The starting design was a nanobody against the kringle domain of human tissue-type plasminogen activator, resting on it through the CDR2 and CDR3 loops.

Target sequence: CYFGNGSAYRGTHSLTESGASCLPWNSMILIGKVYTAQNPSAQALGLGKHNYCRNPDGDAKPWCHVLKNRRLTWEYCDVPSC

Starting nanobody: EVQLVESGGGLVQPGRSLTLSCAASGFTVSGRYVGWYRQAPGKQRELVAAIARILIYYADSVKGRFTISRDNAKNSIYLQMNSLRPEDTALYYCAIAVREYIKFFDPEDMDYWGQGTQVTVSS

Structure prediction before any mutation:
Amino acid sequence: CYFGNGSAYRGTHSLTESGASCLPWNSMILIGKVYTAQNPSAQALGLGKHNYCRNPDGDAKPWCHVLKNRRLTWEYCDVPSC
Amino acid sequence: EVQLVESGGGLVQPGRSLTLSCAASGFTVSGRYVGWYRQAPGKQRELVAAIARILIYYADSVKGRFTISRDNAKNSIYLQMNSLRPEDTALYYCAIAVREYIKFFDPEDMDYWGQGTQVTVSS
């Protein structure tokens, strides 16, 4: 579960509300994107070599990058609030 | 009314440095998503550097050479460009998003843009 908006969430949930699997934050597909594990400041935001839901931008709840119809997008995760 | 005014562009030789400034008025840059973009002739506008709250991003082509910074007291955004190369030649824009959250920093995600300042790196 996550507290507040989940900006401190560091659990291992990796599925979105639509049931899609999160892309790893270090995925090559994310080259050129801001929220990636390759960004030197990303580790403080919980991004790393994993595909777990995180909230690096302070949105309403944890989210992740997904591929839908071979297009990169994002979705909120179906991780329960505490 | 929001205005962004870029300055500091010019013609320089390869290996030199330039500092671009973006003065904002009508809008506070503190805590906002801000970015520098560039567009070379015949190319798409691309993100060069961004500040996403506390996270700082650089495109791979400029990493280690360019530094983005924000001065909240002067309500301004800067891009320090060192070791300039001919491929850095482009019209450089600053941009700000007013939305609380953006994920991709595509040009379509940014709400306000400056008019741009030209940087030309040539012998």
């Amino acid at each position: 579960c996550y507290f507040g908006n989940g900006s401190a969430y560091r659990g291992t949930h990796s599925l979105t509300e639509s049931g899609a699997s999160c892309l790893p934050w270090n995925s090559m597909i994310l080259i050129g994107k801001v929220y990636t594990a390759q960004n030197p400041s990303a580790q403080a935001l919980g991004l790393g070599k994993h595909n777990y839901c995180r909230n690096p931008d302070g949105d309403a709840k944890p989210w992740c990058h997904v591929l839908k119809n071979r297009r990169l997008t994002w979705e909120y995760c179906d991780v329960p609030s505490c | 009314e929001v205005q962004l005014v870029e300055s500091g562009g010019g013609l320089v030789q390869p290996g030199r440095s330039l500092t671009l400034s973006c003065a904002a008025s009508g809008f506070t840059v503190s805590g906002r998503y801000v970015g520098w973009y560039r567009q070379a002739p015949g190319k798409q506008r691309e993100l060069v550097a961004a500040i996403a709250r506390i996270l700082i991003y650089y495109a791979d082509s400029v990493k280690g050479r360019f530094t983005i910074s924000r001065d909240n007291a002067k309500n301004s955004i800067y891009l320090q460009m060192n070791s300039l190369r001919p491929e850095d030649t482009a019209l450089y824009y600053c941009a700000i998003a007013v939305r609380e959250y953006i994920k991709f920093f595509d040009p379509e995600d940014m709400d306000y843009w400056g008019q741009g300042t030209q940087v030309t790196v040539s012998s």

All structures and outcomes here were computed by a structure predictor, and real binding may differ. Residues are numbered sequentially along each chain, not by an antibody scheme.

In CDR2, Ala52, Ile54 and Leu55 covered a patch around target Tyr35 and Leu45. The Ile56 backbone hydrogen-bonded to target Asn39 and Ser41, and Tyr57 lay along target Gly32, Lys33 and Val34. In CDR3, Tyr101 met the target's Asp57–Asp59 loop, while Lys103 formed salt bridges with both aspartates and lay against target Trp63 and Trp74. Phe104 sat among target Lys33, His65, Leu72, Thr73 and Trp74, and Phe105 touched target Val34.

## Variant 1

Ile56Thr, in CDR2, came out level with the starting design in the prediction and was not kept. The backbone held its hydrogen bond to target Asn39 but lost the one to Ser41, while binder Tyr33 gained one to target Tyr35. Contact through the backbone may explain why the side chain mattered little.

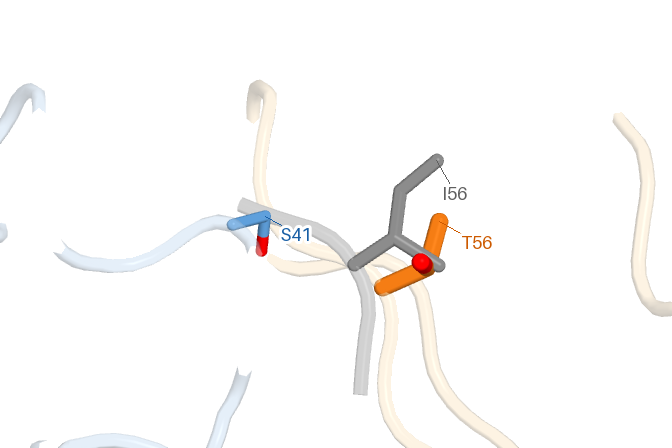
Ile56Thr beside target Ser41, with the old side chain in gray, the new one in orange and the target in blue. Only one of the repeated predictions is pictured each time, with dashes for its possible hydrogen bonds; the text follows the consensus of the predictions, so the two can differ.

## Variant 2

Ile54Arg/Tyr101His came out ahead in the prediction and became the working design. Arg54 still lay against target Leu45 and added a hydrogen bond to the target Pro56 backbone. His101 preserved the tyrosine's contacts and gained a hydrogen bond to target Asp57, while the binder's Arg53 backbone bonded to target Tyr35. The added polar contacts plausibly helped, though neither mutation can be credited alone.

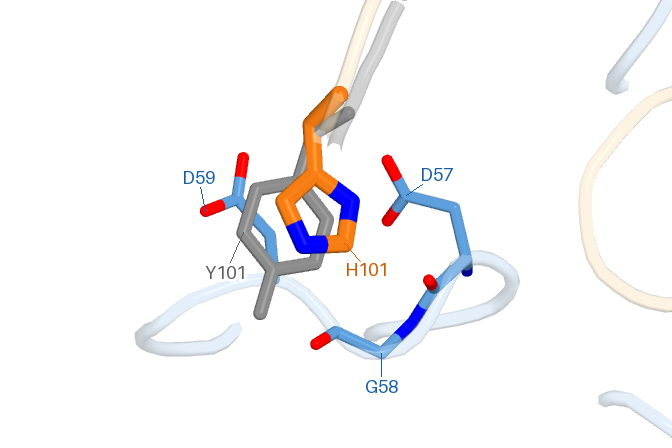
Tyr101His with target Asp57, Gly58 and Asp59.

## Variant 3

The prediction put Tyr33Phe, in CDR1, slightly behind the working design. Tyr33 had only grazed target Tyr35 and Asp57. Without the hydroxyl, the ring no longer reached Asp57, and binder His101 lost its hydrogen bond to that aspartate, which may account for the small cost.

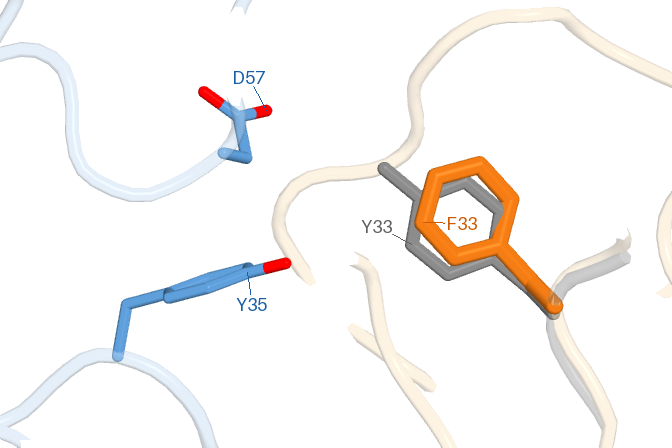
Tyr33Phe near target Tyr35 and Asp57.

## Variant 4

Arg54Gly/Ala97Gly/His101Tyr/Phe104Tyr finished about even, so the working design stood. Gly54 gave up the arginine's hold on target Leu45 and Pro56, and Tyr101 lacked the hydrogen bond to target Asp57. Tyr104, however, added hydrogen bonds to target His65 and the Thr73 backbone. Binder position 97 stayed off the interface. Gains and losses may have cancelled.

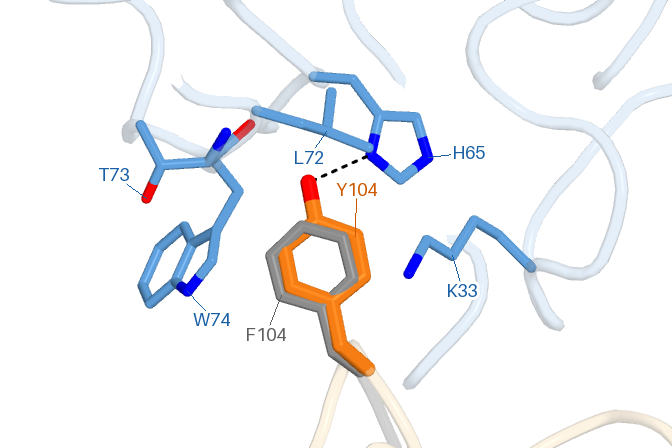
Phe104Tyr among target Lys33, His65, Leu72, Thr73 and Trp74.

## Variant 5

With Ala52Trp/Leu55Thr, the design fell behind in the prediction. Leu55 had spread across target Val34, Tyr35, Asn39, Ser41 and Leu45, whereas the smaller, polar threonine offered only a hydrogen bond to Tyr35. Trp52, despite its bulk, merely brushed the target. New polar contacts from binder Arg53 and His101 to the target's aspartates apparently could not replace the lost packing.

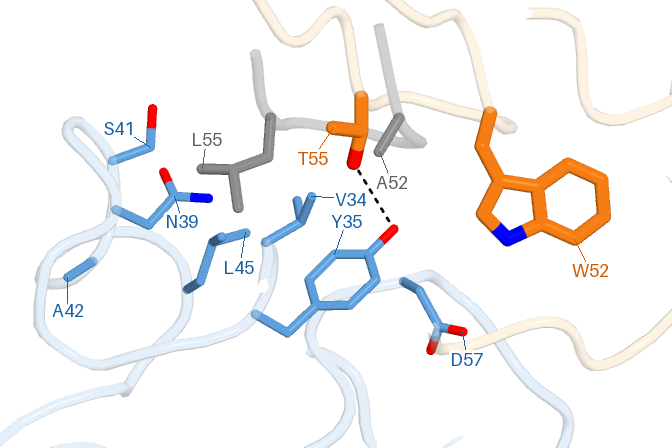
Leu55Thr and Ala52Trp with target residues including Val34, Tyr35, Leu45 and Asp57.

## Variant 6

Arg54Asn/Phe104His came out behind. Asn54 hydrogen-bonded to target Tyr35 and the Pro56 backbone but left Leu45, and binder Ala52 and Arg53 lost their contacts with Tyr35. His104 bonded to target His65 but no longer lay against Lys33. Both sites traded packing for polar contacts, and the cost could have come from either or from their combination.

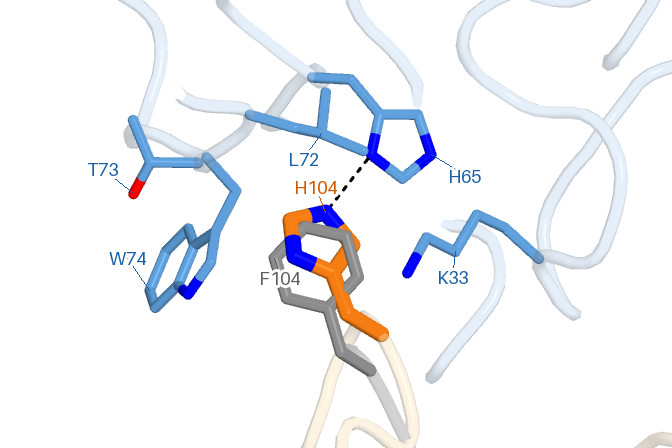
Phe104His with target Lys33, His65, Leu72, Thr73 and Trp74.

## Variant 7

Leu55His/Tyr57Arg/His101Lys/Lys103Asp landed far behind in the prediction. The nanobody could not be placed reliably, so no new contacts could be read. Lys103Asp is a natural suspect, since it put a negative charge where lysine had paired with target Asp57 and Asp59. The other mutations also replaced contacting side chains, however, and may have contributed.

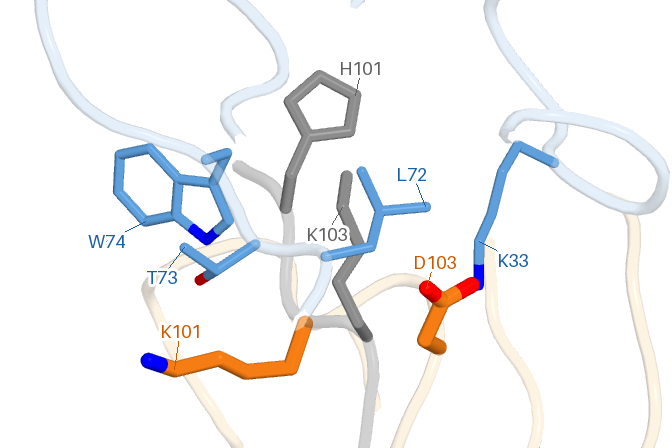
Lys103Asp and His101Lys, with the old binder overlaid on the new pose, near target Lys33, Leu72, Thr73 and Trp74.

## Variant 8

Ile56Ser left the prediction essentially unchanged and was set aside. Serine made the same backbone hydrogen bond to target Asn39, although neighbouring binder Leu55 and Tyr57 each lost a little packing. The isoleucine's bulk seemed dispensable.

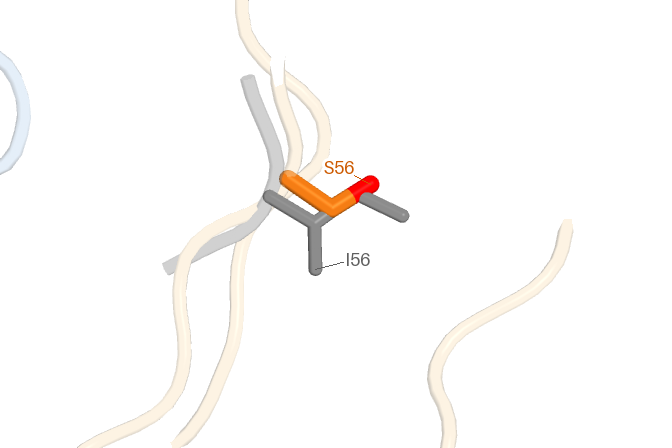
Ile56Ser, with no target residue close enough to draw.

## Variant 9

Ala52Ile/Tyr57Ser roughly tied with the working design and was not adopted. Ile52 touched target Val34 instead of Tyr35. Ser57 also touched Val34, but lost the tyrosine's contacts with target Gly32 and Lys33. Gains elsewhere may have compensated, including a hydrogen bond from the Ile56 backbone to target Ser41 and contact between Phe104 and target Trp74.

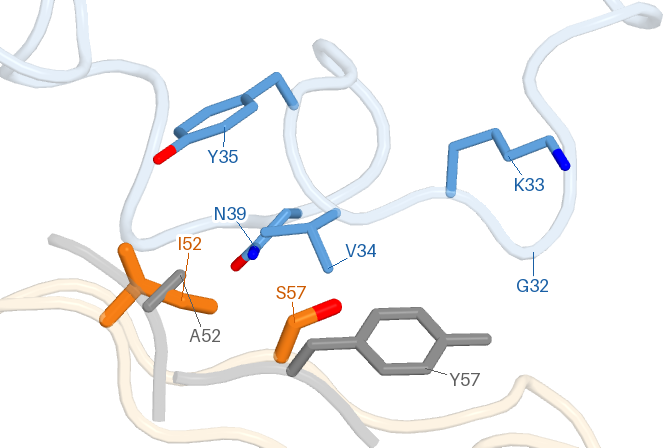
Tyr57Ser and Ala52Ile with target Gly32, Lys33, Val34, Tyr35 and Asn39.

## Variant 10

Val29Ile/Tyr33Pro/Leu55Ile/Ile56Thr moved ahead in the prediction and was carried forward as the working design. Ile55, which branches closer to the backbone than leucine, covered much the same patch but reached target Ala42 in place of Leu45. The Thr56 backbone bonded to target Ser41 as well as Asn39. Neither Ile29 nor Pro33, both in CDR1, made lasting contact with the target. A better-seated CDR2 is one plausible reading, although CDR1 could have acted indirectly.

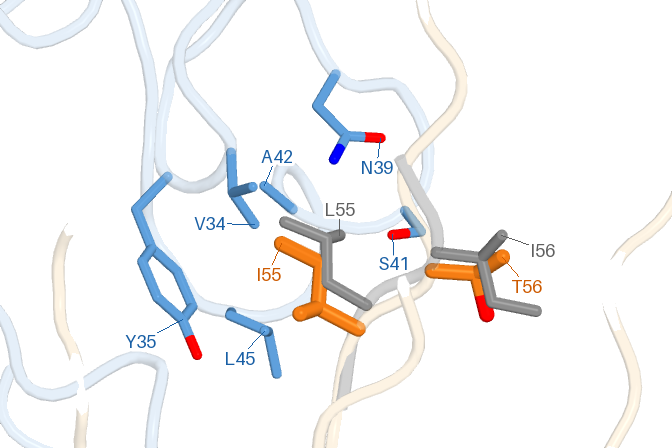
Leu55Ile and Ile56Thr against target Val34, Tyr35, Asn39, Ser41, Ala42 and Leu45.

## Variant 11

The reversion His101Tyr came out level, and histidine stayed. Either ring lay along target Asp57, Gly58 and Asp59, with the hydrogen bond shifting from the backbone of Asp57 to that of Gly58. This loop appeared to accept both polar aromatic side chains.

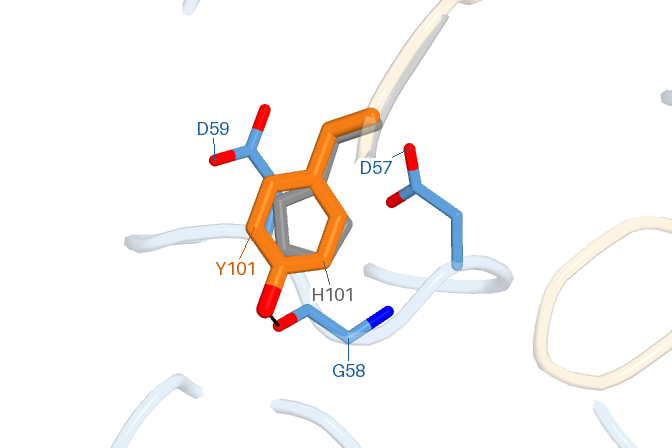
His101Tyr beside target Asp57, Gly58 and Asp59.

## Variant 12

Arg54Ser/Phe104Gly dropped far behind the working design, and the prediction gave no dependable placement. Arg54 had contacted target Ser7 and Leu45, while Phe104 had filled the surface around target His65, Leu72 and Trp74. Glycine removes that ring entirely and loosens the backbone, making it the likelier cause, though it was not tested alone.

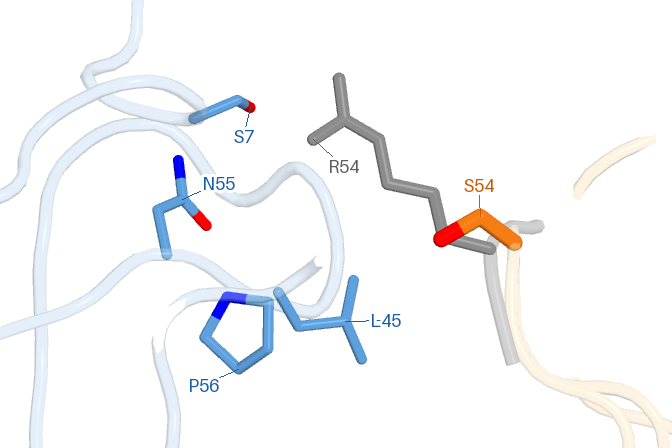
Arg54Ser with target Ser7, Leu45, Asn55 and Pro56.

## Variant 13

Glu100Lys, a charge reversal in CDR3, made no real difference to the prediction and was not kept. Neither side chain engaged the target consistently, which fits that result. Elsewhere, His101 gained a hydrogen bond to the target Gly58 backbone, and Arg54 came near the like charge of target Arg10.

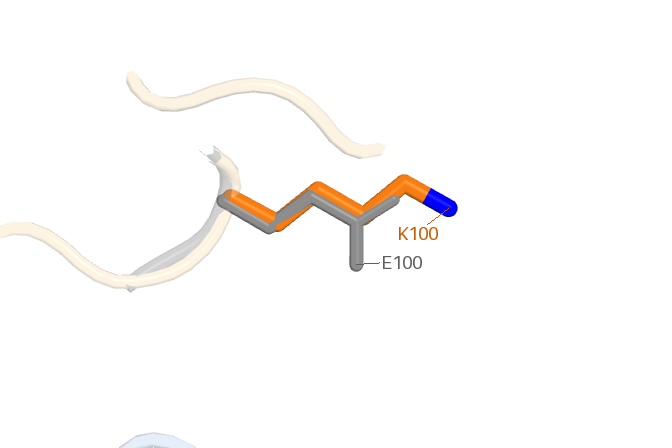
Glu100Lys, with no target residue near enough to show.

## Variant 14

Phe105Asp came out behind in the prediction. Aspartate gave up the ring's contact with target Val34, instead hydrogen-bonding to target His65 and, through its backbone, Lys33. Next door, binder Phe104 shifted onto target Val34 and away from His65 and Leu72. Phe105 therefore seemed both to cover a hydrophobic spot and to keep its neighbour seated.

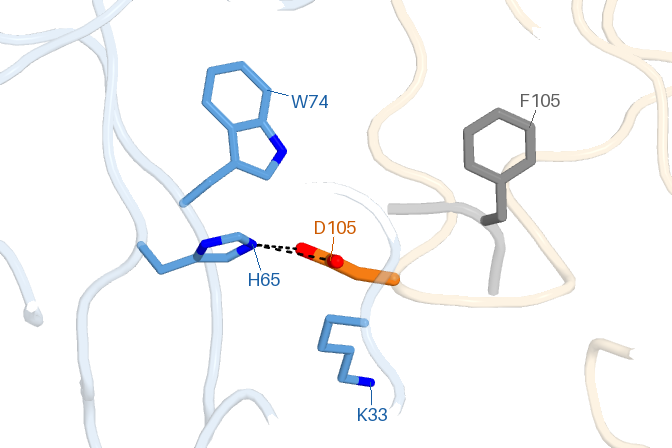
Phe105Asp, with the old binder overlaid on the new pose, near target Lys33, His65 and Trp74.

## Variant 15

Ile55Leu slipped slightly behind. Leucine kept target Val34 and Tyr35 and reached Leu45, but lost Asn39, Ser41 and Ala42. Because the two side chains are isomers, this pointed to shape, and suggested that isoleucine had supplied some of the gain in variant 10.

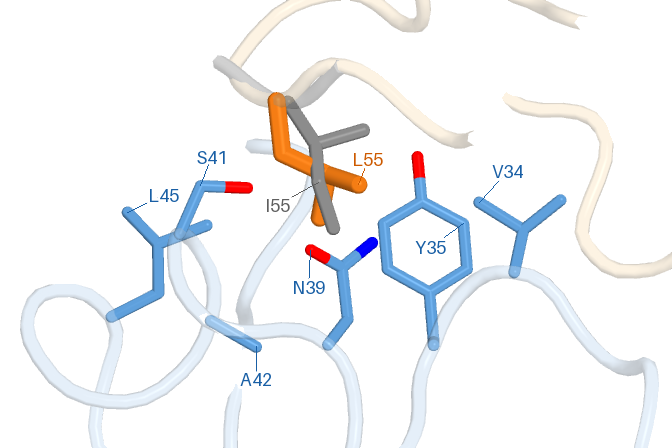
Ile55Leu among target Val34, Tyr35, Asn39, Ser41, Ala42 and Leu45.

## Variant 16

On its own, Arg54Gly ran even with the working design, which kept its arginine. The hydrogen bond to target Ser7 disappeared, contact with Leu45 faded, and binder residues 55 to 57 loosened. Meanwhile, binder Ala52 and Arg53 regained contact with target Tyr35, so CDR2 apparently had another, comparable way to settle.

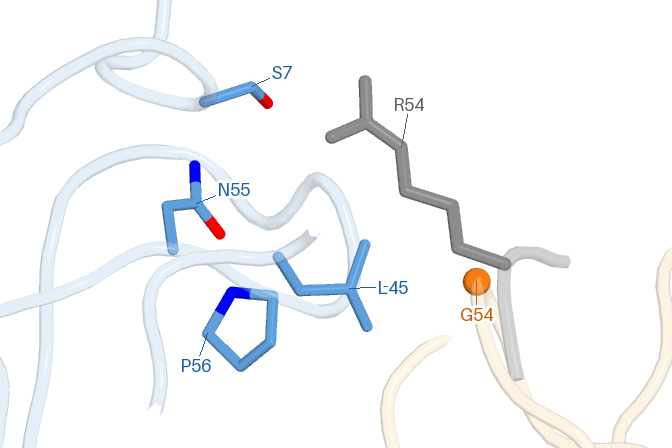
Arg54Gly near target Ser7, Leu45, Asn55 and Pro56.

## Variant 17

Val34Met, in the binder's CDR1, came out ahead in the prediction and joined the working design. Neither valine nor methionine made persistent contact with the target, so the contacts do not explain the gain. An effect on the nanobody's internal packing is possible.

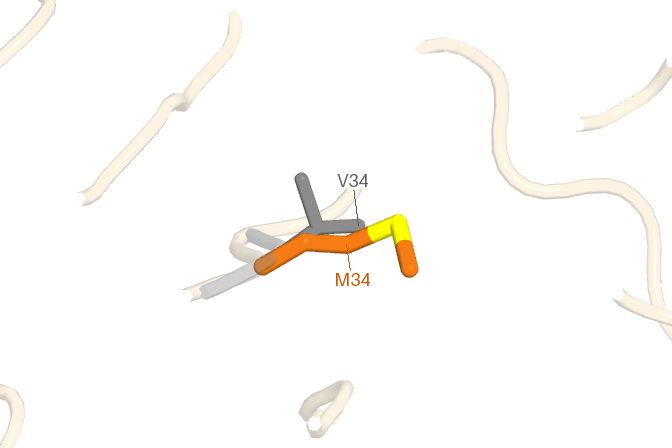
Binder Val34Met, with no target residue close enough to draw.

## Variant 18

The prediction placed Phe104His level with the working design, and phenylalanine was retained. Histidine lay against target Lys33, Leu72, Thr73 and Trp74 and hydrogen-bonded to His65. A polar ring could thus serve here, suggesting that the setback in variant 6 involved Asn54 or that design's different background.

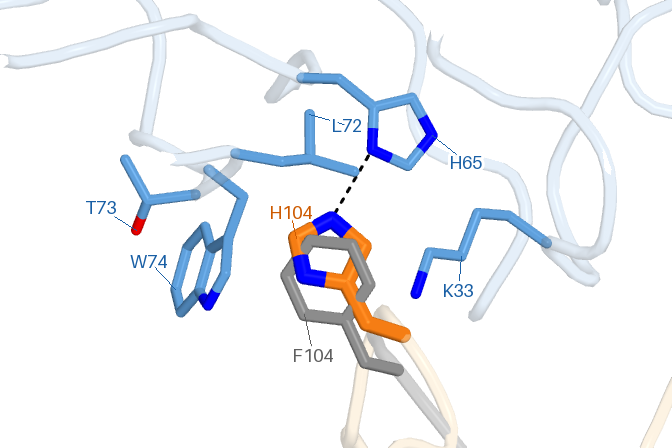
Phe104His among target Lys33, His65, Leu72, Thr73 and Trp74.

## Variant 19

Arg54Gly/Ile55Leu/Thr56Ile/Phe104Tyr came out neither ahead nor behind and was not taken forward. CDR2 lost hydrogen bonds to target Ser7, Ser41 and the Asn55 backbone, along with packing against Ser41 and Ala42. Tyr104 bonded to target His65 and the Thr73 backbone, and the binder's Arg53 backbone to target Tyr35, perhaps offsetting those losses.

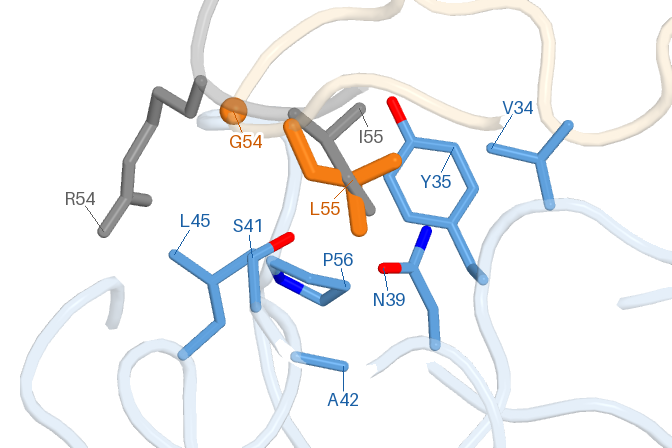
Ile55Leu and Arg54Gly with target residues including Tyr35, Ser41, Ala42, Leu45 and Pro56.

## The final design and what the target favors

Variant 17 was the best design overall, far ahead of the start in the prediction. It carried Val29Ile/Tyr33Pro/Val34Met/Ile54Arg/Leu55Ile/Ile56Thr/Tyr101His.

Final nanobody: EVQLVESGGGLVQPGRSLTLSCAASGFTISGRPMGWYRQAPGKQRELVAAIARRITYYADSVKGRFTISRDNAKNSIYLQMNSLRPEDTALYYCAIAVREHIKFFDPEDMDYWGQGTQVTVSS

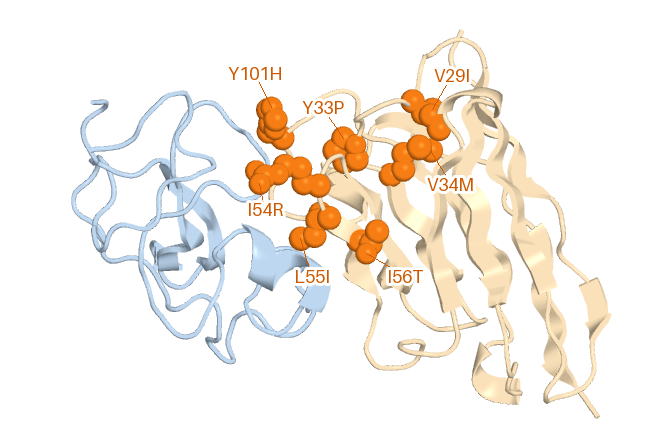
The whole final complex, with the target in pale blue, the binder in pale orange and side chains that differ from the start as orange spheres.

In CDR3, the predictions favor keeping Lys103, whose charge meets target Asp57 and Asp59 while its chain lies against Trp63 and Trp74, although it was never mutated alone. They favor a ring at 104 against target Leu72 and Thr73, where phenylalanine and histidine performed alike and tyrosine appeared tolerable in combinations. Phenylalanine suits 105, over target Val34, and histidine or tyrosine suits 101. Binder Asp106 formed a salt bridge with target Lys33 in the final design, but its importance went untested.

In CDR2, they favor a branched hydrophobic residue at 55, with isoleucine slightly preferred to leucine, and a backbone at 56 that can reach target Asn39 and Ser41. The side chains at 54, 56 and 57 appear more forgiving. Methionine is favored at binder position 34, despite making no steady contact.

The changes to avoid are aspartate at 105 and, judging from combined mutations, an acid at 103, loss of the ring at 104 or a polar residue at 55. Where hydrophobic packing at 55 or 105 was given up, new hydrogen bonds did not make up for it in the prediction.